# ATP-binding protein from Cytophagaceae: a helical binder, edit by edit

Our target is an ATP-binding protein from Cytophagaceae, and the chain shown may be one domain of it.

Target sequence: MHLILFIGIPGSGKSTFYFQHFFHTHMRVNLDMLRTRNRENRLLEFCFQTQMPLVVDNTNVQLEERKKYIDAAKQHKFKVSGYYFESSLQASLERNAKRTGKQQVSEKGLKAKYYQLQIPEKTEGFDELFYVRVQDNFTFDISPWKDEV

Starting binder, 88 residues: MNIFEELAERMLGGEFNPKDVVDLNLFFFVLEAILDGDGEGDEAFQKYKKEFIEFAIAMYAALFLDDDDDDEEDKEIYDELQEEYKKR

Predicted complex (target, then binder):
């Protein structure tokens, strides 16, 4: 079974990417949708108990946040893949400004996530790690994570 | 096919399975639309809004309120759905 962990600031394309690639195969676990950590934890446990593939579609910008999901997945013997969404502050502010309703976040909140961002590393426990770049017209370029020389 | 049309077909056909990943994703998509108002411009959402809210109430209770853990916070969304139902 498979846990996919998205990593990126608001407006980096995470949810659009989820709906394009994973909606029909992986359960979406999204804290903004669920509104509380208690409901998130219950949905996570449901997925683990029923062997349901899932995507954790949160910002996950800090190591401690990611460690929670990676450790839980390993405990339940789920494969862990990370998708890091290129987090350009300017591009994300522009995309966020075009959102409507409650999906738009404050510029202050978006900037806070940008400055908190800790770039992921495969040594965190990912079985696979991918780099995702939003292109024009809501298309995406996906490449394998490149280790340092 | 639009996600509201897809859910309506599965829900009205009596084929909804809470252990099916697609069915659960459709449920959560509609739940968010009800609570956040995102579906108000969609014809299928408006056509089946009462049925979607009835479904969301039942499904939310089954997923989050059906054990011995009656967290007050989990009941808040359930109450919000009940209020949306009363509007229609």

Every structure I describe, and every gain, loss or standstill, is a computational estimate, not a measurement.

## Helix 2 and its helical neighbours

Round 1 makes two edits to the starting design, which is our first reference, the best design so far. Leu63Glu is on the binder's helix 3, where the leucine's backbone hydrogen-bonds to the target's Arg42. Asp74Met is on helix 4, where the aspartate hydrogen-bonds to the target's Asn38 and forms salt bridges with Arg39 and Arg42. If the binder takes on this pair, its engagement with the target will likely be severely impaired. The model finds no reliable placement, so there are no new contacts to read. One likely factor is that Met74 has neither charge nor a hydrogen-bonding group to offer those polar neighbours. The reference stays.

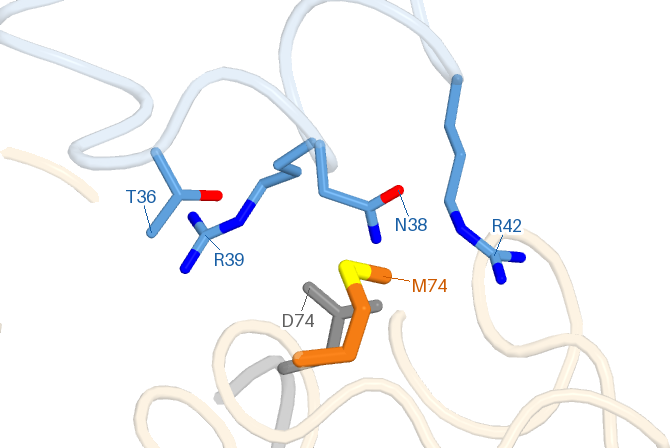
Asp74Met, with the old side chain in gray, the new one in orange and the target's Thr36, Asn38, Arg39 and Arg42 in blue. The close-ups each come from a single predicted structure, whose polar contacts are dashed; the discussion ignores those that don't recur across predictions.

Round 2 brings three edits. On helix 2, Val21Phe replaces a valine lying against the target's Thr25, His26, Met27 and Met52, and Phe28Trp replaces a phenylalanine set among Met27, Met33, Leu34 and Leu43. In a loop, Asp38Ser replaces an aspartate that only grazes Gln103. When all three are introduced into the reference, predicted binding declines sharply. Again the model offers no trustworthy pose. Extra bulk at 21 and 28 may be to blame, but the edits came together. We keep the reference.

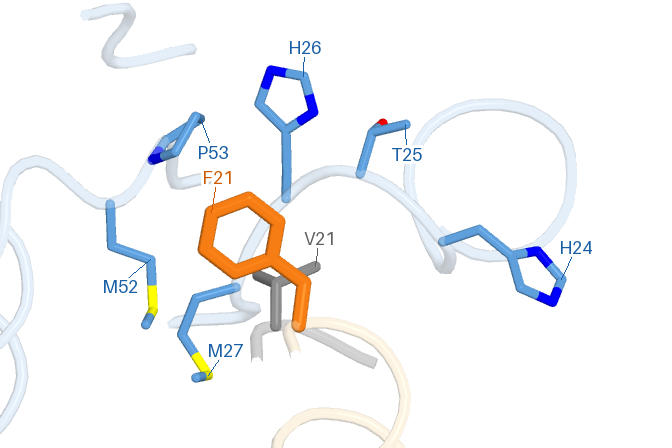
Val21Phe beside the target's His24, Thr25, His26, Met27, Met52 and Pro53.

Round 3 is a single edit, Leu24Met, on helix 2. The binder's leucine nestles against the target's Met27, Phe46 and Met52. For Leu24Met, the model expects binding to hold at about the same level. Met24 stays against Met27 but gives up Phe46 and Met52, and the neighbouring Val21 loses Met27. Perhaps the swap is tolerated because both side chains are nonpolar and similar in size. It isn't carried forward.

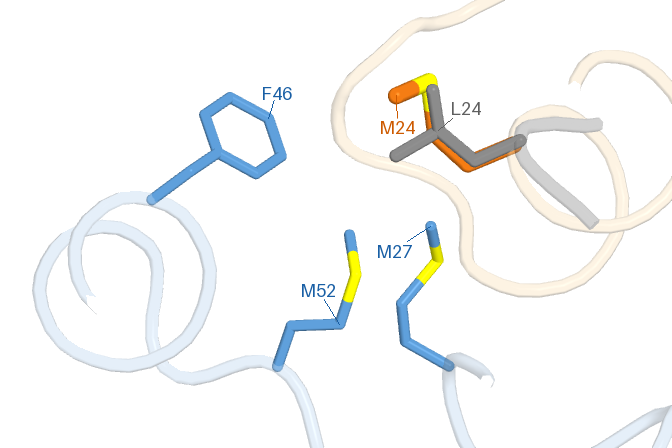
Leu24Met beside the target's Met27, Phe46 and Met52.

Round 4 combines Glu6Pro, Leu24Phe and Asp74Ser. The binder's Glu6, on helix 1, just brushes the target's His24. Leu24 has the three nonpolar neighbours we just met, and Asp74 still holds Asn38, Arg39 and Arg42. If the binder takes on these edits, its engagement with the target will likely be severely impaired. No dependable pose emerges. Proline tends to disrupt helices, so Glu6Pro may contribute, though nothing here isolates it. The reference is unchanged.

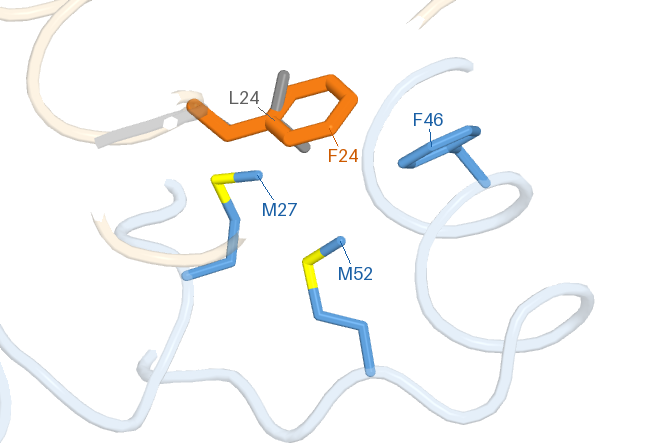
Leu24Phe beside the target's Met27, Phe46 and Met52.

## The loop before helix 2, and helix 2 itself

Round 5 pairs Lys19Tyr with Phe29His. The binder's Lys19 sits in the loop before helix 2 and scarcely reaches the target's Met52. Phe29, on helix 2, lies against Phe19. When both edits are introduced into the reference, predicted binding improves. Tyr19 now rests on the target's Phe46 and Thr50, while His29 touches Phe19 and Phe23. An aromatic ring beside Phe46 is a plausible help, but the two edits aren't separated. Both go into the new reference.

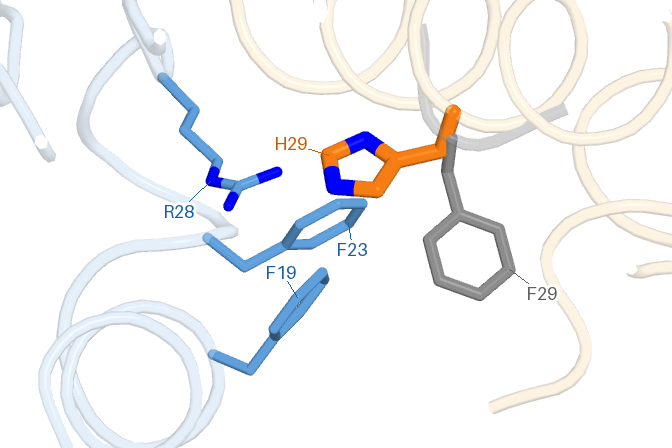
Phe29His beside the target's Phe19, Phe23 and Arg28.

Round 6 tries Leu24Phe, Phe28Met and Asp74Glu. Leu24 and Phe28 keep the nonpolar neighbours already described. The binder's Asp74 now hydrogen-bonds to the target's Asn38 and forms a salt bridge with Arg39 alone. For this trio, the model expects binding to fall steeply. It can't settle on a pose. Glu74 would keep the negative charge, so lost charge isn't the obvious culprit; the larger Phe24 is one candidate among three. The reference stands.

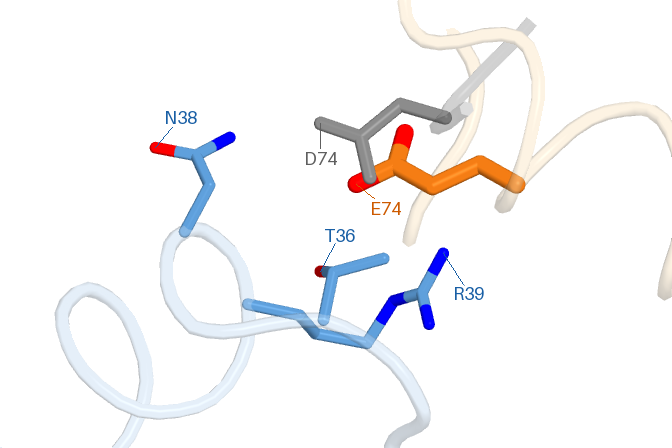
Asp74Glu beside the target's Thr36, Asn38 and Arg39.

Round 7 returns to one position with Leu24Asn, replacing the leucine that meets the target's Met27, Phe46 and Met52. If the binder takes on Leu24Asn, its engagement with the target will likely be severely impaired. The new contacts can't be read with any confidence. This edit stands alone, though, and the likely reason is simple: a polar side chain is a poor match for such nonpolar company. We set it aside.

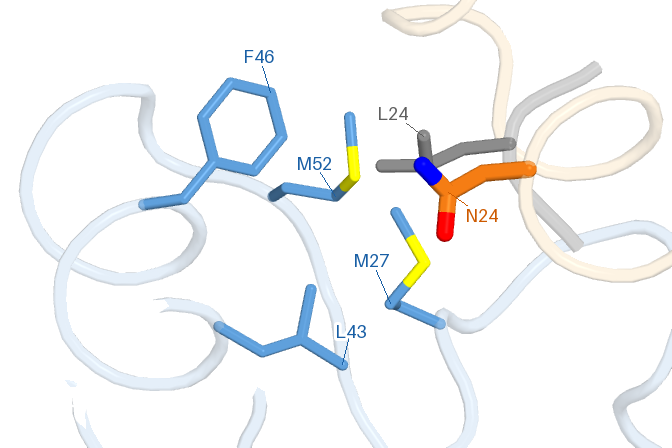
Leu24Asn beside the target's Met27, Leu43, Phe46 and Met52.

## Helices 3 and 4 along the arginines

Round 8 is Glu73Lys, on helix 4. The binder's glutamate lies against the target's Thr36 and makes no salt bridge. When Glu73Lys is introduced into the reference, predicted binding holds roughly steady. Lys73 keeps Thr36, and its backbone picks up a hydrogen bond to Arg39. Reversing the charge probably costs little because the old charge had no partner. The reference keeps its glutamate.

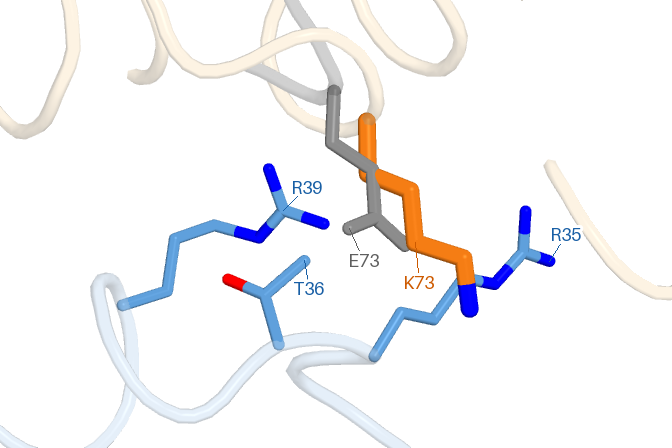
Glu73Lys beside the target's Arg35, Thr36 and Arg39.

Round 9 is Tyr60Glu, on helix 3. The binder's tyrosine both hydrogen-bonds to the target's Arg39 and rests against it. For Tyr60Glu, the model expects binding to rise. Glu60 forms a salt bridge with Arg39, while Asp74 gives up its own. Opposite charges meeting at position 60 probably account for the gain, and here no other edit shares the credit. Glu60 joins the reference.

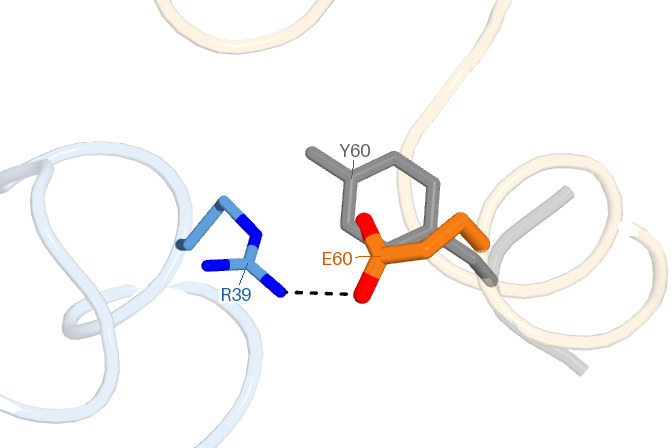
Tyr60Glu beside the target's Arg39.

## From the loop down the length of helix 2

Round 10 changes Tyr19Glu, Glu32Asp and Asp36Asn. In the loop, Tyr19 touches the target's Phe46 and Thr50. On helix 2, Glu32 lies against Met33, and Asp36 forms a salt bridge with Arg35 while resting on Lys102. If the binder takes on all three, its engagement with the target will likely be severely impaired. The model gives no pose worth interpreting. Asn36 can't replace the lost charge opposite Arg35, which may matter, but the edits aren't isolated. The reference holds.

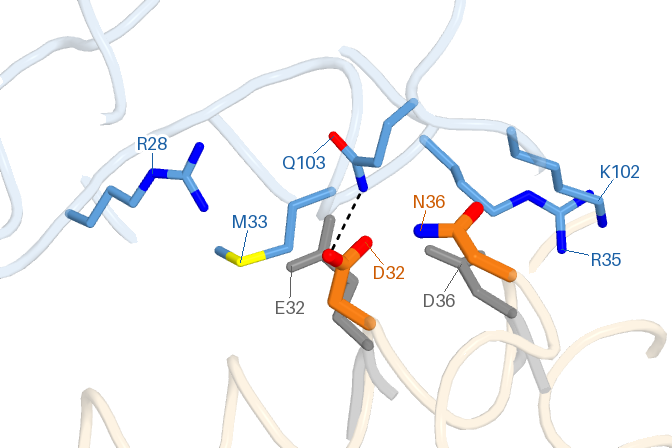
Glu32Asp and Asp36Asn beside the target's Arg28, Met33, Arg35, Lys102 and Gln103.

Round 11 is Pro18Tyr, alone, in the loop before helix 2. The binder's proline only skims the target's Phe46 and Met52. When Pro18Tyr is introduced into the reference, predicted binding declines sharply. With no reliable pose, the contacts can't explain why such a lightly engaged position matters; tyrosine's much larger size is a reasonable guess. Pro18 remains.

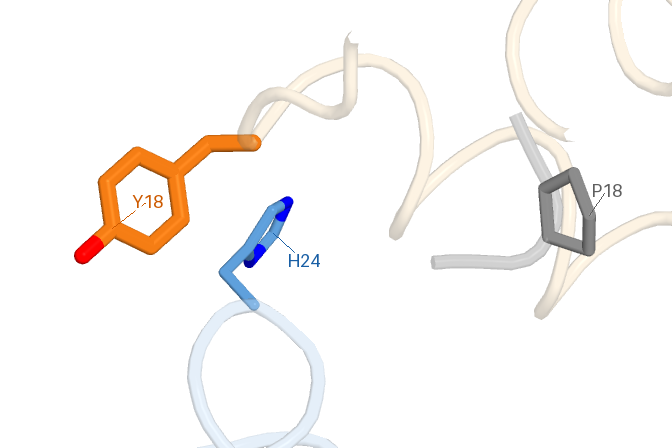
Pro18Tyr, laid onto the earlier design's pose, beside the target's His24.

Round 12 joins Phe28Leu to Glu60Leu. The binder's Phe28 sits among the target's Met27, Met33, Leu34 and Leu43, and Glu60 holds its salt bridge with Arg39. For this pair, the model expects binding to fall steeply. Leu28 keeps everything but Leu34. Leu60 finds no lasting partner, and Asp74 loses its hydrogen bond to Asn38. The missing charge at 60 is the likelier cause, though the pair can't settle it. Neither edit is kept.

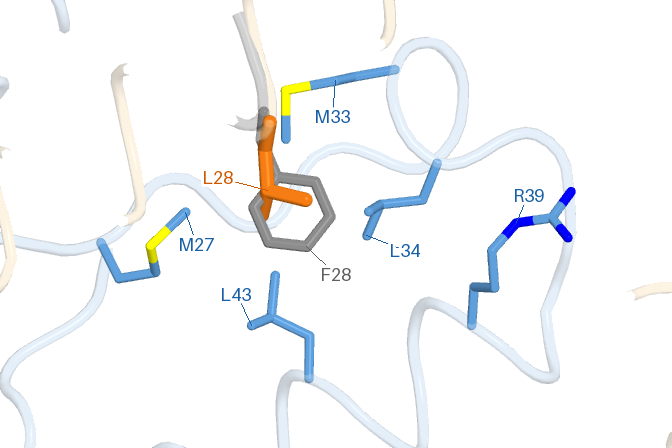
Phe28Leu beside the target's Met27, Met33, Leu34, Arg39 and Leu43.

Round 13 has Val22Tyr and Leu24Phe on helix 2, plus Ile77Gln on helix 4. Val22 rests on the target's His24, Leu24 on Met27, Phe46 and Met52, and Ile77 on Arg35 and Arg39. If the binder takes on this set, its engagement with the target will likely be severely impaired. Tyr22 reaches Phe23 and His24. Phe24 gains Leu43 but drops Met52, and Gln77 merely skims Leu34, Arg35 and Arg39. Val21 gains Met27, while Asn25 and Phe28 lose it. The bulkier side chains may be disturbing their neighbours. The reference stays put.

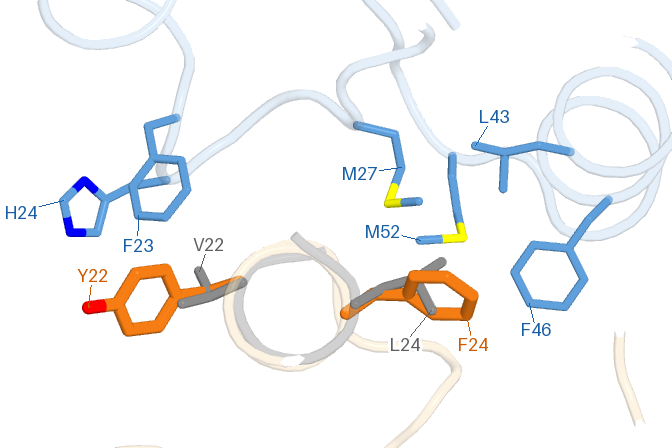
Leu24Phe and Val22Tyr beside the target's Phe23, His24, Met27, Leu43, Phe46 and Met52.

Round 14 makes Val22Thr and Glu32Asp, both on helix 2. The binder's Val22 rests on the target's His24, and Glu32 on Met33. When the two are introduced into the reference, predicted binding improves. Thr22 hydrogen-bonds to His24. Asp32 keeps Met33 and adds a salt bridge and a backbone hydrogen bond to Arg35. Elsewhere, Val21 meets His24 and Asp69 forms a salt bridge with Arg42. New polar and charged pairings plausibly help, with credit shared. Both edits are carried forward.

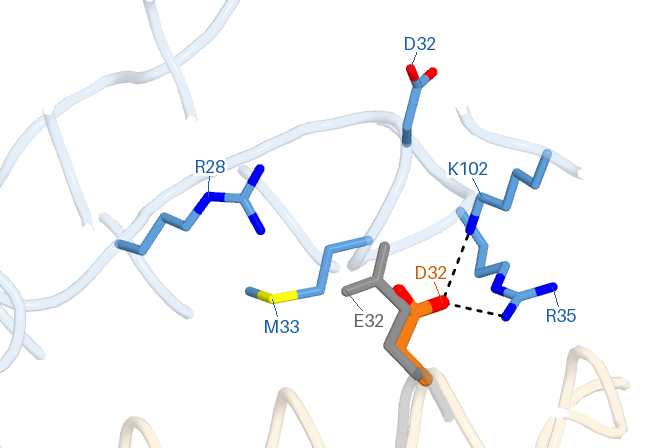
Glu32Asp beside the target's Arg28, Met33, Arg35 and Lys102.

## Helix 2 and the loop between helices 3 and 4

Round 15 combines Asp23Ser, Phe28Leu and Asp66Asn. Asp23, on helix 2, and Asp66, in the loop after helix 3, have no steady target contact. Phe28 keeps its four nonpolar neighbours. For this trio, the model expects binding to hold at about the same level. Leu28 loses only Leu34, Ser23 touches nothing steadily, and Asn66 grazes Arg42. Asp69 loses its salt bridge with Arg42, and Asp71 its contact with Asn38. Leucine is still nonpolar, which may be why position 28 accepts it here. The reference doesn't change.

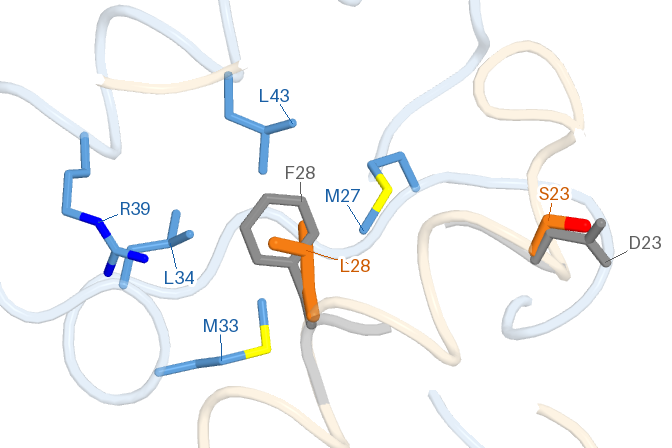
Phe28Leu and Asp23Ser, with the target's Met27, Met33, Leu34, Arg39 and Leu43.

Round 16 tries Asp20Asn, Leu35Val and Glu60Ala. Asp20, in the loop, scarcely meets the target's Met52; Leu35, on helix 2, rests on Arg35; Glu60 bridges to Arg39. If the binder takes on these edits, its engagement with the target will likely be severely impaired. Asn20 and Val35 keep their old contacts, but Ala60 has no steady one. Glu73's backbone gains Arg39, Met1 and His29 lose Phe23, and Asp32's backbone loses Arg35. Losing the charge at 60 is again a fair suspect, not a proven one. We go back to the reference.

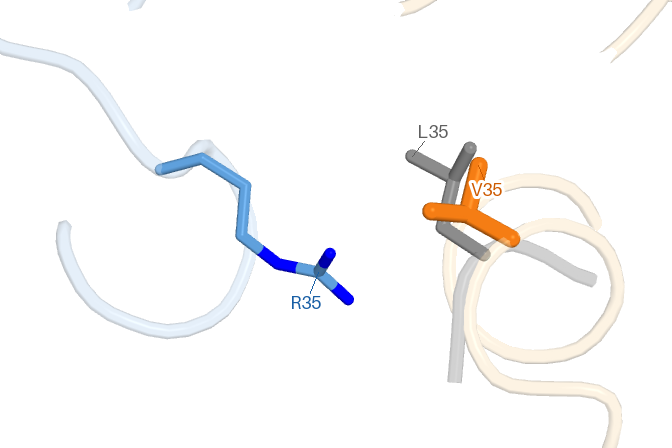
Leu35Val beside the target's Arg35.

Round 17 brings Phe28Met, His29Asn and Asp74Ser. Phe28 has its usual four neighbours. His29 touches the target's Phe19, Phe23, Arg28 and Met33 and hydrogen-bonds to Arg28. Asp74 hydrogen-bonds to Asn38 and lies against Arg39. When the trio is introduced into the reference, predicted binding improves. Yet Met28 keeps only Met27, and Asn29 just skims Phe19, Phe23 and Met33. Ser74 hydrogen-bonds to Arg39. Leu63 gains Phe46, Phe64 gains Leu34, and Asp70 takes over the salt bridge to Arg42 from Asp69. Met1 loses Phe23, and Asp32's backbone loses Arg35. This mixed ledger doesn't clearly explain the gain. All three edits enter the reference.

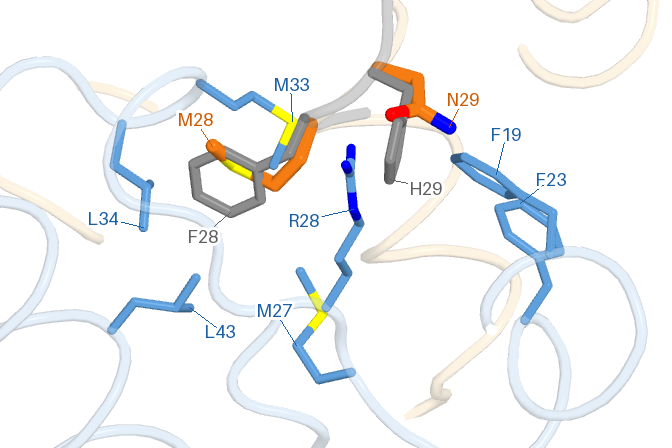
Phe28Met and His29Asn beside the target's Phe19, Phe23, Met27, Arg28, Met33, Leu34 and Leu43.

Round 18 has Val21Ile and Phe27Tyr, both on helix 2. Val21 lies against the target's His24, Thr25, His26 and Met52; Phe27 has no steady target contact. For this pair, the model expects binding to fall. Ile21 keeps all four neighbours, and Tyr27 still finds none. In the distant loop, the salt bridge to Arg42 passes from Asp70 back to Asp69, and Asp71 loses a hydrogen bond to Thr36. Why that follows from these edits, the contacts don't say. The reference is retained.

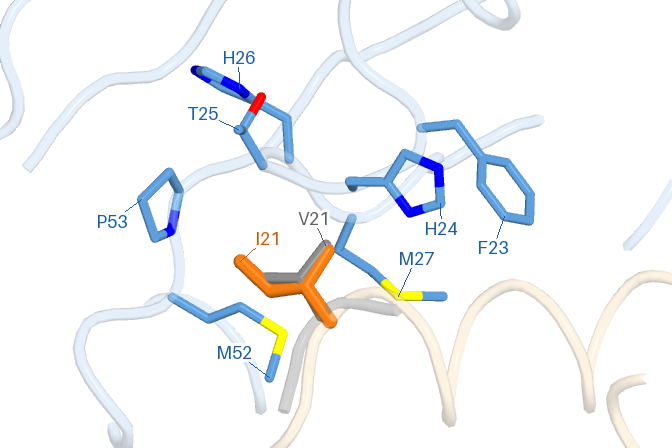
Val21Ile beside the target's Phe23, His24, Thr25, His26, Met27, Met52 and Pro53.

Round 19 makes Pro18Ile, Asn29His and Asp66Asn. Pro18 skims the target's Phe46 and Met52, Asn29 skims Phe19, Phe23 and Met33, and Asp66 skims Arg42. If the binder takes on these three, its engagement with the target will likely be enhanced. Ile18 settles on Phe46. His29 regains Phe19, Met33 and Arg28, including the hydrogen bond to Arg28, and Asn66 hydrogen-bonds to Arg42. Met1 meets Phe23, and Met28 meets Met33. Three light touches become firmer ones, a likely reason for the gain, though its shares are unknown. All three edits are kept.

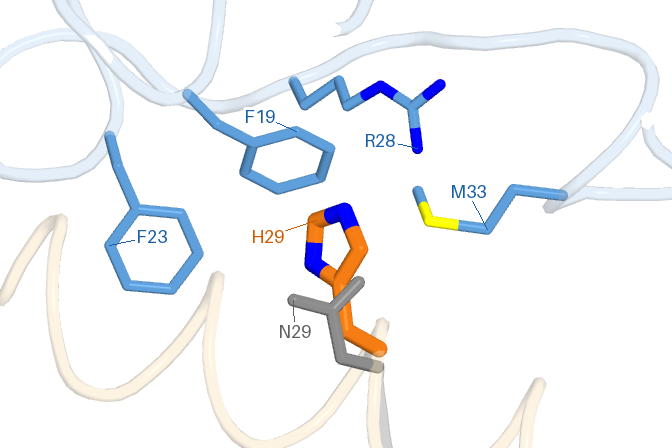
Asn29His beside the target's Phe19, Phe23, Arg28 and Met33.

That leaves the round 19 design as the overall best, predicted to bind far better than the start.

Final binder sequence: MNIFEELAERMLGGEFNIYDVTDLNLFMHVLDAILDGDGEGDEAFQKYKKEFIEFAIAMEAALFLNDDDDDEESKEIYDELQEEYKKR

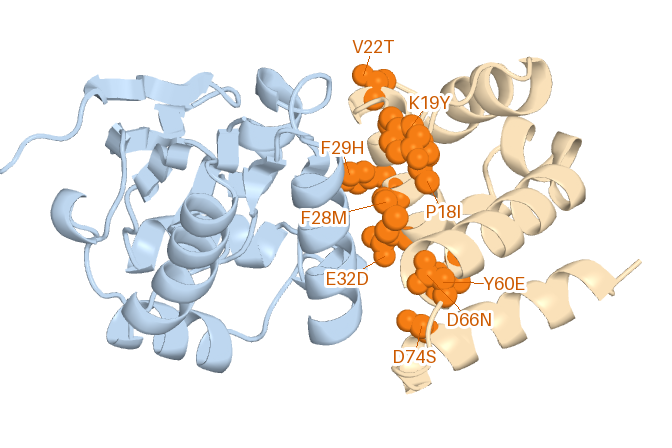
The whole final complex, with the target in pale blue, the binder in pale orange and the side chains that differ from the start as orange spheres.

## What this target wants from a binder

The predictions favor a nonpolar patch facing the target's Met27, Phe46 and Met52. Position 24 anchors it: leucine serves, methionine is tolerated, and asparagine alone is costly. Phenylalanine there appears only in losing combinations, so it is doubtful, not excluded. Valine remains the preferred choice at 21. Ile18 and Tyr19 extend the patch toward Phe46, but Tyr18 is best avoided. Position 28 accepts leucine or methionine in some combinations, so it seems to need a nonpolar side chain more than a particular one.

Next to that patch, polar groups find partners. Thr22 pairs with the target's His24. Asn25, never edited, hydrogen-bonds to Tyr18 and to the backbone of Phe23, His26 and Arg28, a good reason to leave it alone. His29 reaches Arg28, although asparagine at 29 also appeared in an improving set.

Along the target's basic residues, the predictions favor acidic side chains: Asp32 and Asp36 toward Arg35 and Lys102, Glu60 toward Arg39, and Asp67 and Asp70 toward Arg42. The case is clearest at 60, where glutamate helped on its own and both uncharged replacements came in sets that fared badly. Charge isn't required everywhere, since Ser74 sits in the best design and position 73 tolerates lysine.

So the predictions advise against polar side chains at 24, large ones in the tight spots at 18 and perhaps 21, and the loss of acids that already face an arginine.